# Antibody Fv variants against a Pseudomonas ABM domain-containing protein

Target sequence: MRSSDPCTPFSQFVEFVVDPLHVQDLVTALIARVERFTCLCPGFISAQVHVSEAGDRVLMQLSWPSRQYSELAIERSQTAEPDLLHLARQHHASALLFSTFNAVAQVCAVPAVEGRGQ

Starting Fv, numbered sequentially along each chain: VH: QVQLQESGPGLVKPSQTLSLTCSFSGFSLSTPRNWLGWIRQPSGKGLEWLAHILFRDGTLYNPSLKSRLTISKDTSKNQVSLKITSVTAADTAVYFCAHLDNPVFAFLYWGQGTLVTVSS VL: DIQMTQSTSSLSASVGDRVTITCRASQSVNILLNWYQQKPGKAVKLLIYYTNNLQSGVPSRFSGSGSGTDYTLTISSLQQEDFATYFCQQQWSNSPTFGQGTKLEIK

Modelled complex:
Amino acid sequence: MRSSDPCTPFSQFVEFVVDPLHVQDLVTALIARVERFTCLCPGFISAQVHVSEAGDRVLMQLSWPSRQYSELAIERSQTAEPDLLHLARQHHASALLFSTFNAVAQVCAVPAVEGRGQ
Amino acid sequence: QVQLQESGPGLVKPSQTLSLTCSFSGFSLSTPRNWLGWIRQPSGKGLEWLAHILFRDGTLYNPSLKSRLTISKDTSKNQVSLKITSVTAADTAVYFCAHLDNPVFAFLYWGQGTLVTVSS
Amino acid sequence: DIQMTQSTSSLSASVGDRVTITCRASQSVNILLNWYQQKPGKAVKLLIYYTNNLQSGVPSRFSGSGSGTDYTLTISSLQQEDFATYFCQQQWSNSPTFGQGTKLEIK
């Protein structure tokens, strides 16, 4: 794998359809998985975990510098990181959906200056 | 503008605890992008990784030395410390702190090192 | 622990020579293999990461290759400033390990 010139981040989306009674435990398990395993992988940029307003879906977004980084992370994690399908079963999710995207643009408001210096 | 500066006692007697400090700037340990590690080198020998500290006070230790090592950070001072207990002459080395940048996944910036001698 | 072996501890060569330094891992490190240069009195310098990616500011005469357990660093035309000790390092495991080093001496 090569770390090439600056490129658009590569996003993985993992969506769980799950009974609201199990959502909080699933979220806790997903955050623990990221903090103990996923963030140690080469190229990890970020993870965001969202709960739908209806409280019946959990969406996790993982960001990497490229598809190649995400593939290396998957290969490295095969023996140490809890399987996402197992977590879905453990928390009684009725569906587990995977998708991948290239980020092509980001537009942000200018952040306020907080005066910390760093 | 990543900067790293090691400081240490220079001389430590056998059986004592060796304490090292790394003062750093130009990056933050509050994201998983940046790890701070300690590596040592005995005179005329190779490099040996000792420990990492990363975000949320995550720590990783060299398994062969784990029982003797403690790494910690002081967020108010941008400092990381490493303690090595029960030192012997085998712990005599130059000690480096280094910044591991996650996308590069390598020790990208190194301090100049500080020599620690264990002697009676 | 993954053992990294640089079988040659010292190597002599002349300016202009092509030099190859080898590194063998005790198990596959899946291209997560880095190379560093150390000169007396200077900070250790990253040369190559992910087997073959040249770090910014490193001259193009340096290159890396390999896969699985066997990796090499090549200097295509040796220069006076390349006198140094070279270390390989695996980052496949959460316990990174270094080769013993190869000291390159210029005749």

All structures and binding effects described here are predicted by computation rather than measured.

## Heavy CDR2 at position 58

The first variant changes heavy glycine 58 to lysine. The glycine makes no steady contact with the target. This substitution is predicted to render the binder more potent at binding than the starting design. Heavy Lys58 forms a salt bridge with target Glu35, hydrogen bonds to its backbone, and rests against it and target Cys39. Heavy Arg56 stops packing against target Glu35, and heavy Asn102 loses a hydrogen bond to the target Cys41 backbone. A long side chain reaches surface that glycine cannot, which probably outweighs these losses. The variant becomes the running best.

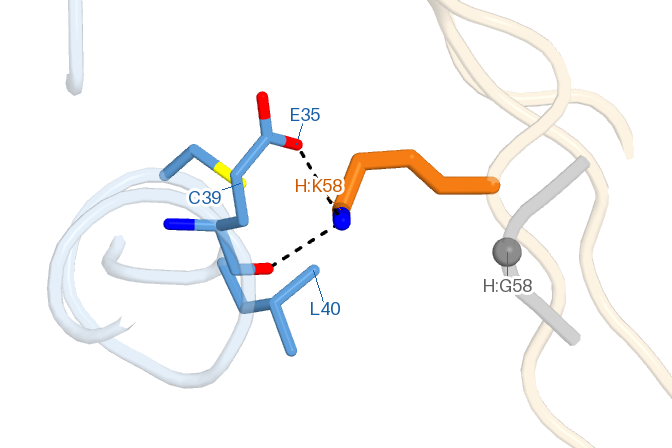
Heavy glycine 58 to lysine, with the old residue in gray, the new in orange, and target Glu35, Cys39 and Leu40 in blue. These views use one predicted model apiece and draw its polar contacts as dashes; the text goes by what most predictions agree on, which may be fewer bonds.

The next substitution is heavy lysine 58 to arginine, replacing the side chain that engages target Glu35 and Cys39. Given arginine, the binder is expected to bind about as well as the running best. Heavy Arg58 lacks the salt bridge, but hydrogen bonds to the backbone of target Glu35 and Arg36 and lies against target Leu40. Reach and backbone hydrogen bonding, which both residues offer, may matter more than the salt bridge itself. Lysine stays.

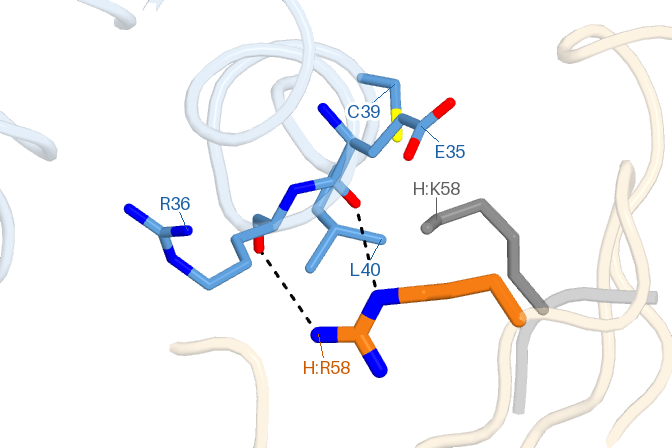
Heavy lysine 58 to arginine, with target Glu35, Arg36, Cys39 and Leu40.

## Heavy-chain aromatics along target Cys39 to Pro42

Heavy phenylalanine 105 to isoleucine replaces a ring that sits against target Cys41 and Pro42. The predicted grip on the target loosens sharply. Heavy Ile105 keeps target Pro42 and reaches Tyr69 but loses Cys41, while light Asn30 loses its hydrogen bond to target Glu75. A broad, flat ring probably fits this target loop better than a shorter, branched chain. Phenylalanine is retained.

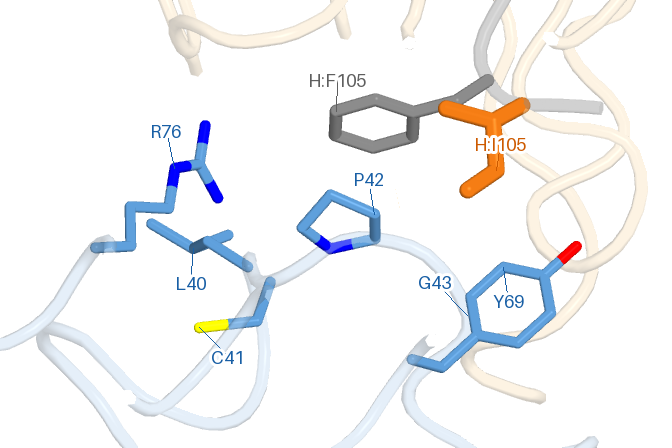
Heavy phenylalanine 105 to isoleucine, with target residues including Cys41, Pro42 and Tyr69.

Heavy phenylalanine 55 to serine replaces the ring touching target Cys39. This is predicted to leave the binder less potent at binding than the running best. Heavy Ser55 finds no lasting contact. Heavy Pro32 also parts from target Phe44, light Tyr50 parts from target Tyr69, and heavy Lys58 shifts its packing from target Glu35 to Leu40. Serine seems too small to cover this nonpolar spot, and it is not kept.

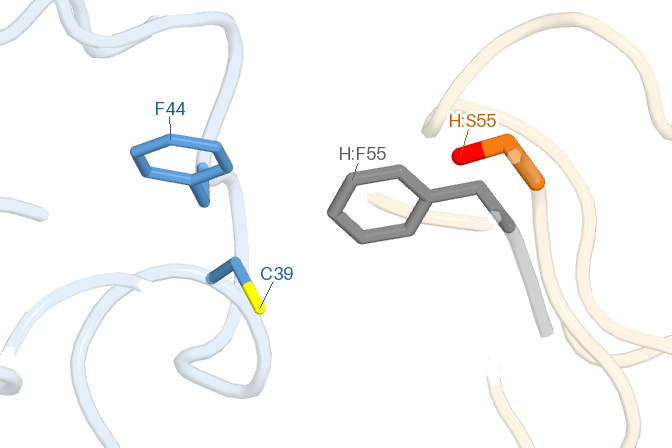
Heavy phenylalanine 55 to serine, with target Cys39 and Phe44.

Heavy phenylalanine 55 to isoleucine alters the same contact with target Cys39. With this substitution, the binder is predicted to bind worse than the running best. Heavy Ile55 has no stable contact either, and heavy Pro32 and Lys58 change as they do with serine, although heavy Asn102 gains packing against target Pro42. Since polar and hydrophobic replacements both fall short, the ring's reach and shape are the probable requirement. Phenylalanine stays.

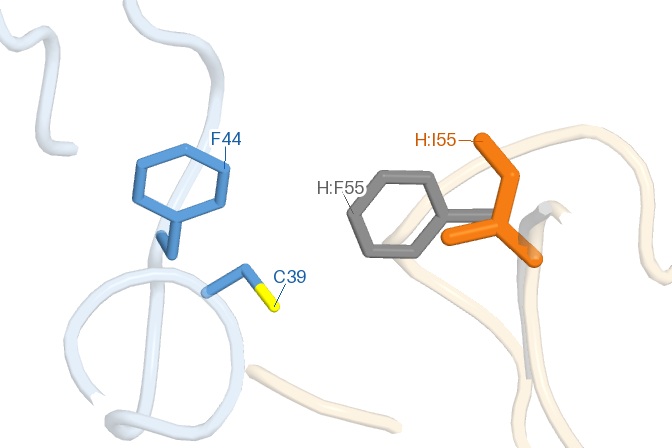
Heavy phenylalanine 55 to isoleucine, with target Cys39 and Phe44.

## Heavy CDR3 and the light-chain loops

One variant combines heavy asparagine 102 to lysine with light tyrosine 50 to methionine. The asparagine hydrogen bonds to the target Gly43 backbone, and the tyrosine lies against target Met1 and Tyr69. The modelled grip loosens greatly. Heavy Lys102 hydrogen bonds to the backbone of target Cys39 and Cys41, touches Pro42, and makes a main-chain hydrogen bond with Gly43. Light Met50 holds only target Tyr69. These contacts do not explain so large a drop, and the pair leaves open which substitution is responsible. The running best is unchanged.

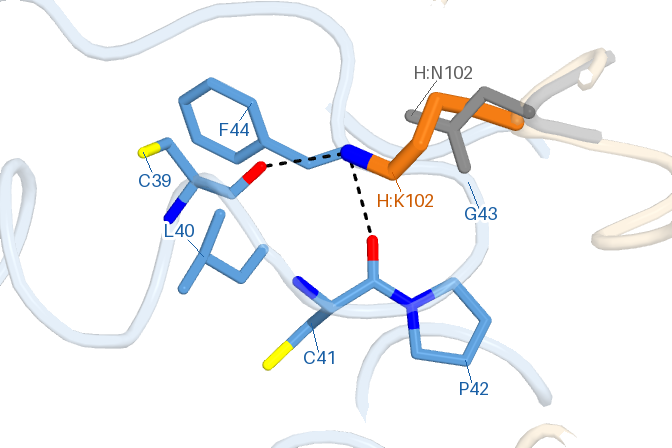
Heavy asparagine 102 to lysine, with target Cys39 through Phe44.

Another variant combines light asparagine 30 to serine with light tyrosine 50 to methionine. The asparagine hydrogen bonds to target Glu75, and the tyrosine touches target Met1 and Tyr69. Together the substitutions are predicted to make the binder more potent at binding than the running best. Light Ser30 preserves the hydrogen bond, and light Met50 contacts target Tyr69. Heavy Phe105 now reaches target Arg76 and light Ile31 reaches target Leu72, while heavy Lys58 loses packing against target Glu35. The benefit may come from closer seating on the target helix carrying Leu72 and Arg76, though neither substitution can be credited alone. Both are carried forward. That light Met50 is acceptable here suggests heavy Lys102 is the liability in the preceding pair.

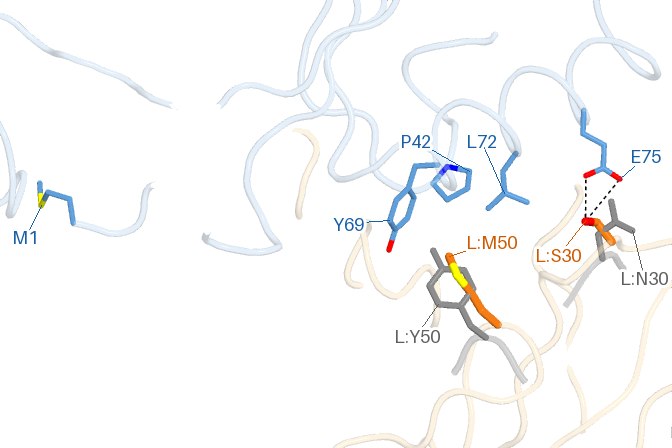
Light asparagine 30 to serine and light tyrosine 50 to methionine, with target Met1, Pro42, Tyr69, Leu72 and Glu75.

Heavy asparagine 102 to tyrosine is paired with light asparagine 94 to aspartate. Heavy Asn102 bonds to the target Gly43 backbone, while light Asn94 touches target Leu40 and hydrogen bonds to target Arg76. Given both, the binder is expected to bind far worse. The modelled placement is too uncertain for new contacts to be read. A bulky ring might crowd the target loop, or a charge might be costly beside target Leu40, but both ideas are conjecture. Both asparagines remain.

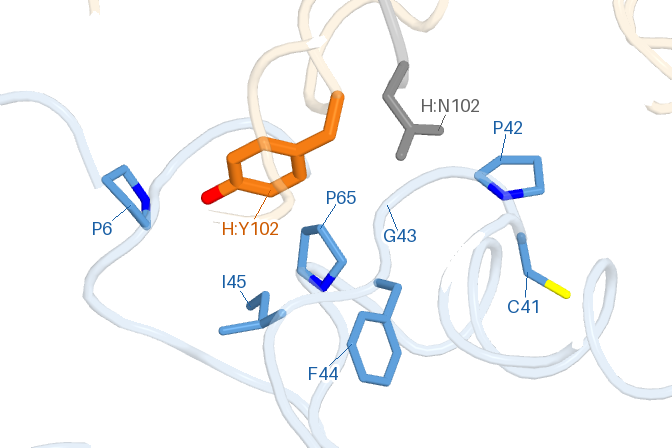
Heavy asparagine 102 to tyrosine, with target Pro6, Cys41 through Ile45, and Pro65.

Light serine 93 to threonine changes a residue that only grazes target Arg76. The computed grip neither tightens nor loosens appreciably. Light Thr93 is just as marginal a contact, so its extra methyl group probably has little to press against. Heavy Lys58 regains packing on target Glu35 without evident benefit. Serine stays.

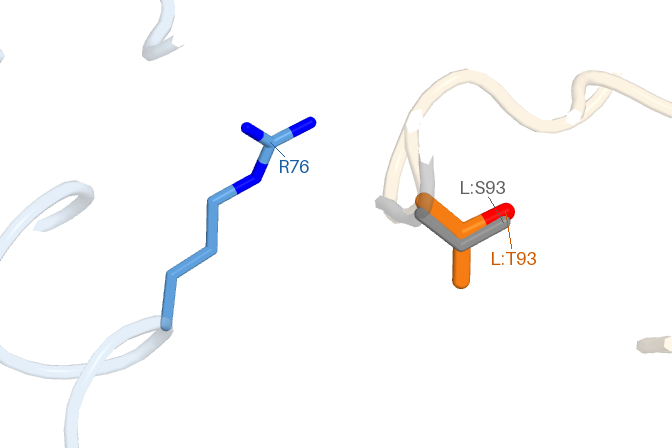
Light serine 93 to threonine, with target Arg76.

Heavy proline 103 to methionine changes a residue whose backbone hydrogen bonds to target Tyr69. This is predicted to render the binder more potent at binding than the running best. Heavy Met103 keeps that bond and adds packing against target Ser3 and Pro65. Heavy Asn102 now bonds to the target Gly43 backbone through its main chain, and its side chain switches to the target Phe44 backbone. Light Leu32 gains target Leu72, while light Met50 loses target Tyr69. The longer nonpolar side chain likely covers surface that proline leaves open, and removing the ring may help the loop settle. This variant becomes the running best.

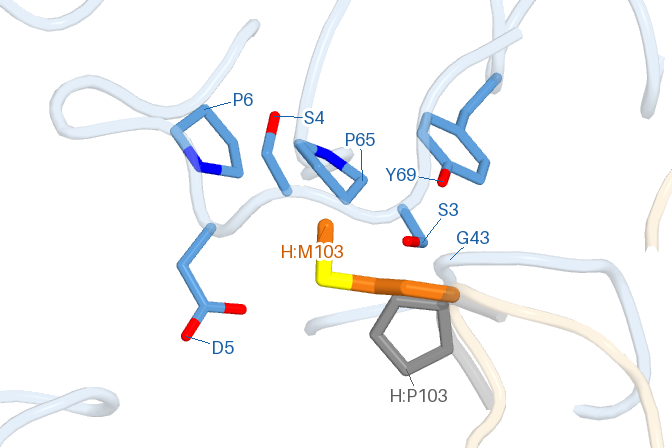
Heavy proline 103 to methionine, with target residues including Ser3, Gly43, Pro65 and Tyr69.

Heavy phenylalanine 105 to isoleucine is combined with light leucine 32 to tryptophan. The phenylalanine contacts target Cys41, Pro42 and Arg76, and the leucine contacts target Pro42 and Leu72. The grip is predicted to loosen a great deal. Heavy Ile105 retains only target Pro42, and light Trp32 touches the same residues as leucine. Heavy Leu60 loses target Leu40. Heavy Asn102 loses packing on target Gly43 and trades its bond to the target Phe44 backbone for one to Cys41. Isoleucine alone gives a similar predicted drop, so the missing phenylalanine ring is the likely cause, and the tryptophan's own effect is unknown. Neither is kept.

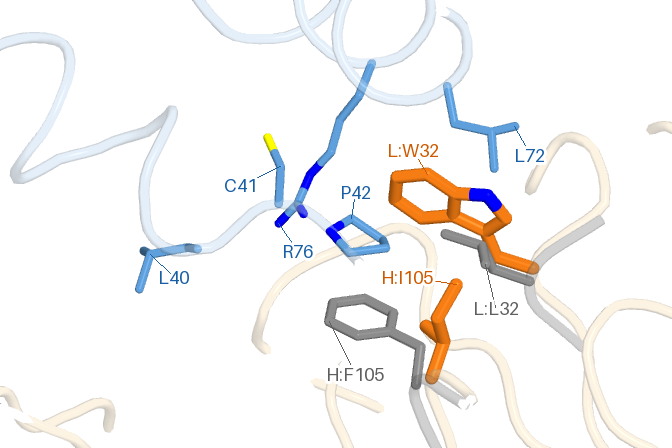
Heavy phenylalanine 105 to isoleucine and light leucine 32 to tryptophan, with target Leu40, Cys41, Pro42, Leu72 and Arg76.

Heavy methionine 103 to isoleucine replaces the side chain lying against target Ser3 and Pro65. The expected grip is about the same as that of the running best. Heavy Ile103 loses target Ser3 but keeps Pro65 and the backbone hydrogen bond to Tyr69. This suggests that nonpolar contact with target Pro65 is the useful feature and that Ser3 is dispensable. Methionine stays.

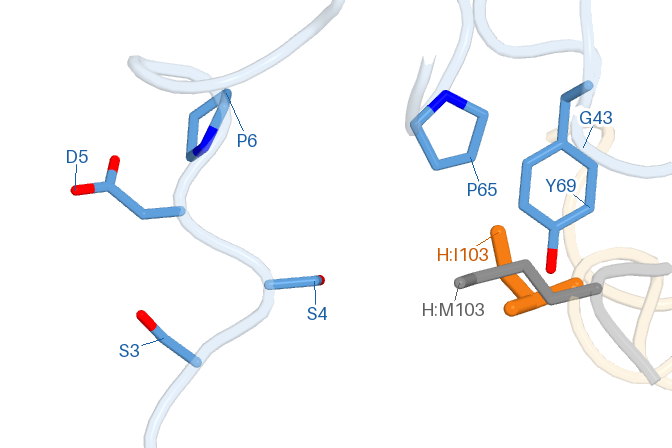
Heavy methionine 103 to isoleucine, with target residues including Ser3, Pro65 and Tyr69.

## The interface rim and target Arg76

Heavy serine 28 to glycine alters a CDR1 residue with no consistent target contact. This is predicted to leave the binder about as potent at binding as the running best. Glycine makes no lasting contact either, so the position probably contributes little. Serine is retained.

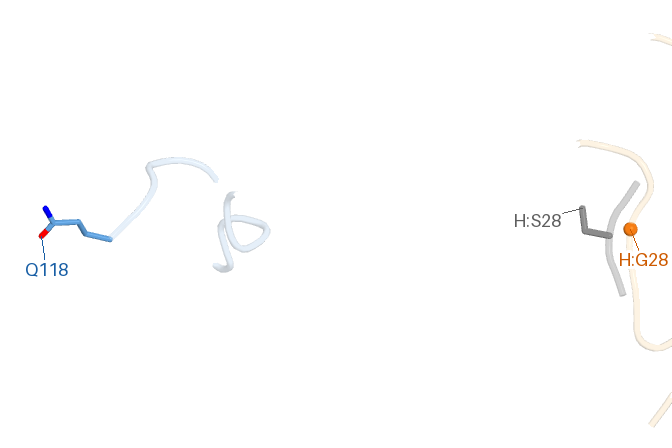
Heavy serine 28 to glycine, with target Gln118.

Heavy phenylalanine 55 to lysine comes with light tryptophan 92 to arginine. The phenylalanine touches target Cys39. The tryptophan lies across target Glu75 and Arg76, and its backbone hydrogen bonds to the latter. With both substitutions, the binder is expected to bind much worse. Heavy Lys55 has no steady partner, heavy Lys58 loses its salt bridge while gaining target Leu40, and heavy Pro32 moves from target Phe44 to Ile45. Light Arg92 bonds to the target Glu75 backbone and keeps both contacts with target Arg76, but brings two positive charges close together. Repulsion and the loss of two rings may all contribute, in unknown shares. The pair is set aside.

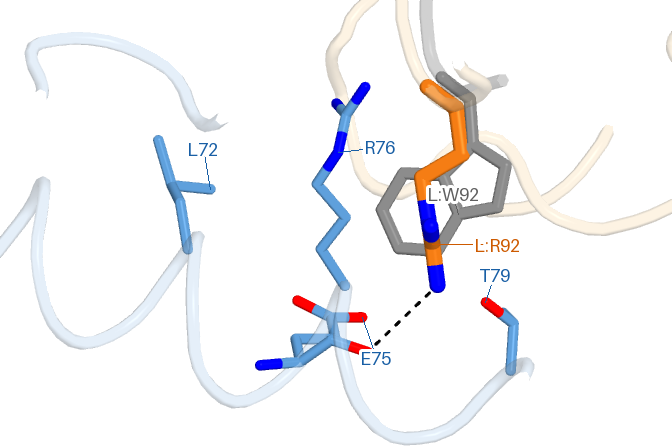
Light tryptophan 92 to arginine, with target Leu72, Glu75, Arg76 and Thr79.

Light asparagine 53 to methionine replaces a side chain that hydrogen bonds to the target Met1 backbone. The modelled grip is essentially unchanged. Light Met53 merely brushes target Met1. The lost bond is perhaps worth little because chain ends tend to be mobile and exposed to water. Asparagine stays.

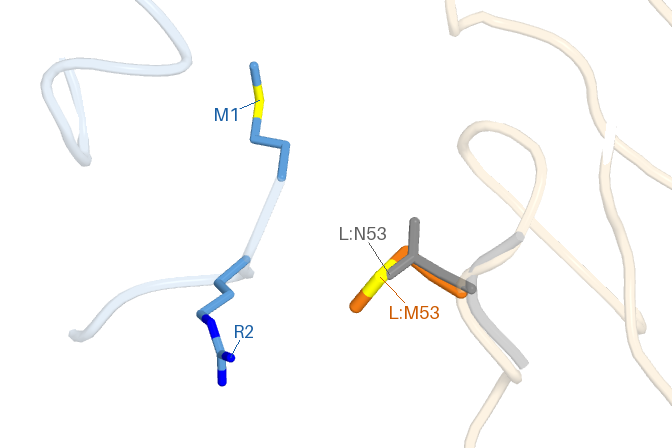
Light asparagine 53 to methionine, with target Met1 and Arg2.

## The whole interface

The best design overall carries heavy Lys58 and Met103 with light Ser30 and Met50. It is predicted to bind far better than the start, and its interface is modelled with confidence.

Its sequence: VH: QVQLQESGPGLVKPSQTLSLTCSFSGFSLSTPRNWLGWIRQPSGKGLEWLAHILFRDKTLYNPSLKSRLTISKDTSKNQVSLKITSVTAADTAVYFCAHLDNMVFAFLYWGQGTLVTVSS VL: DIQMTQSTSSLSASVGDRVTITCRASQSVSILLNWYQQKPGKAVKLLIYMTNNLQSGVPSRFSGSGSGTDYTLTISSLQQEDFATYFCQQQWSNSPTFGQGTKLEIK

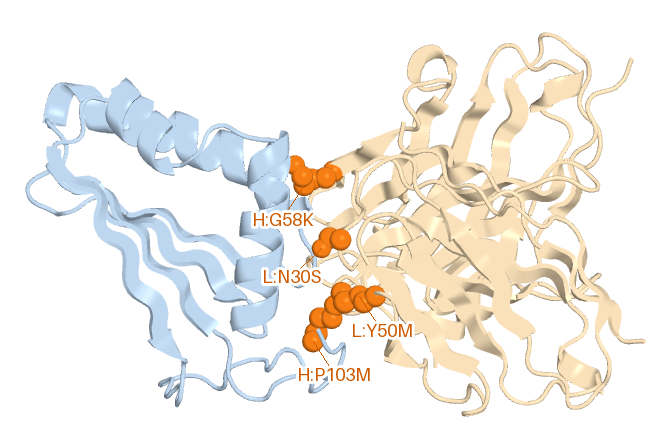
The final complex, with the target in pale blue, the binder in pale orange, and side chains that differ from the start as orange spheres.

The predictions favor aromatic coverage of the target stretch from Cys39 to Pro42, with phenylalanine at heavy 55 and especially heavy 105. Heavy Trp35 and Leu60 add contact with target Leu40, though neither is varied here. Heavy 58 does best with a long hydrogen-bond donor, lysine or arginine, that reaches the target Glu35 backbone. Heavy 103 suits a nonpolar side chain, methionine or isoleucine, that reaches target Pro65.

On the less direct evidence of paired substitutions, the predictions favor light Ser30 together with Met50, a compact neutral asparagine at heavy 102 against the target loop backbone, and light Trp92 and Asn94 beside target Arg76. They argue against giving up the heavy-chain phenylalanine rings, even for hydrophobic isoleucine, and more tentatively against large residues at heavy 102 or a positive charge next to target Arg76. The substitutions tried at heavy 28, light 53 and light 93 make little predicted difference.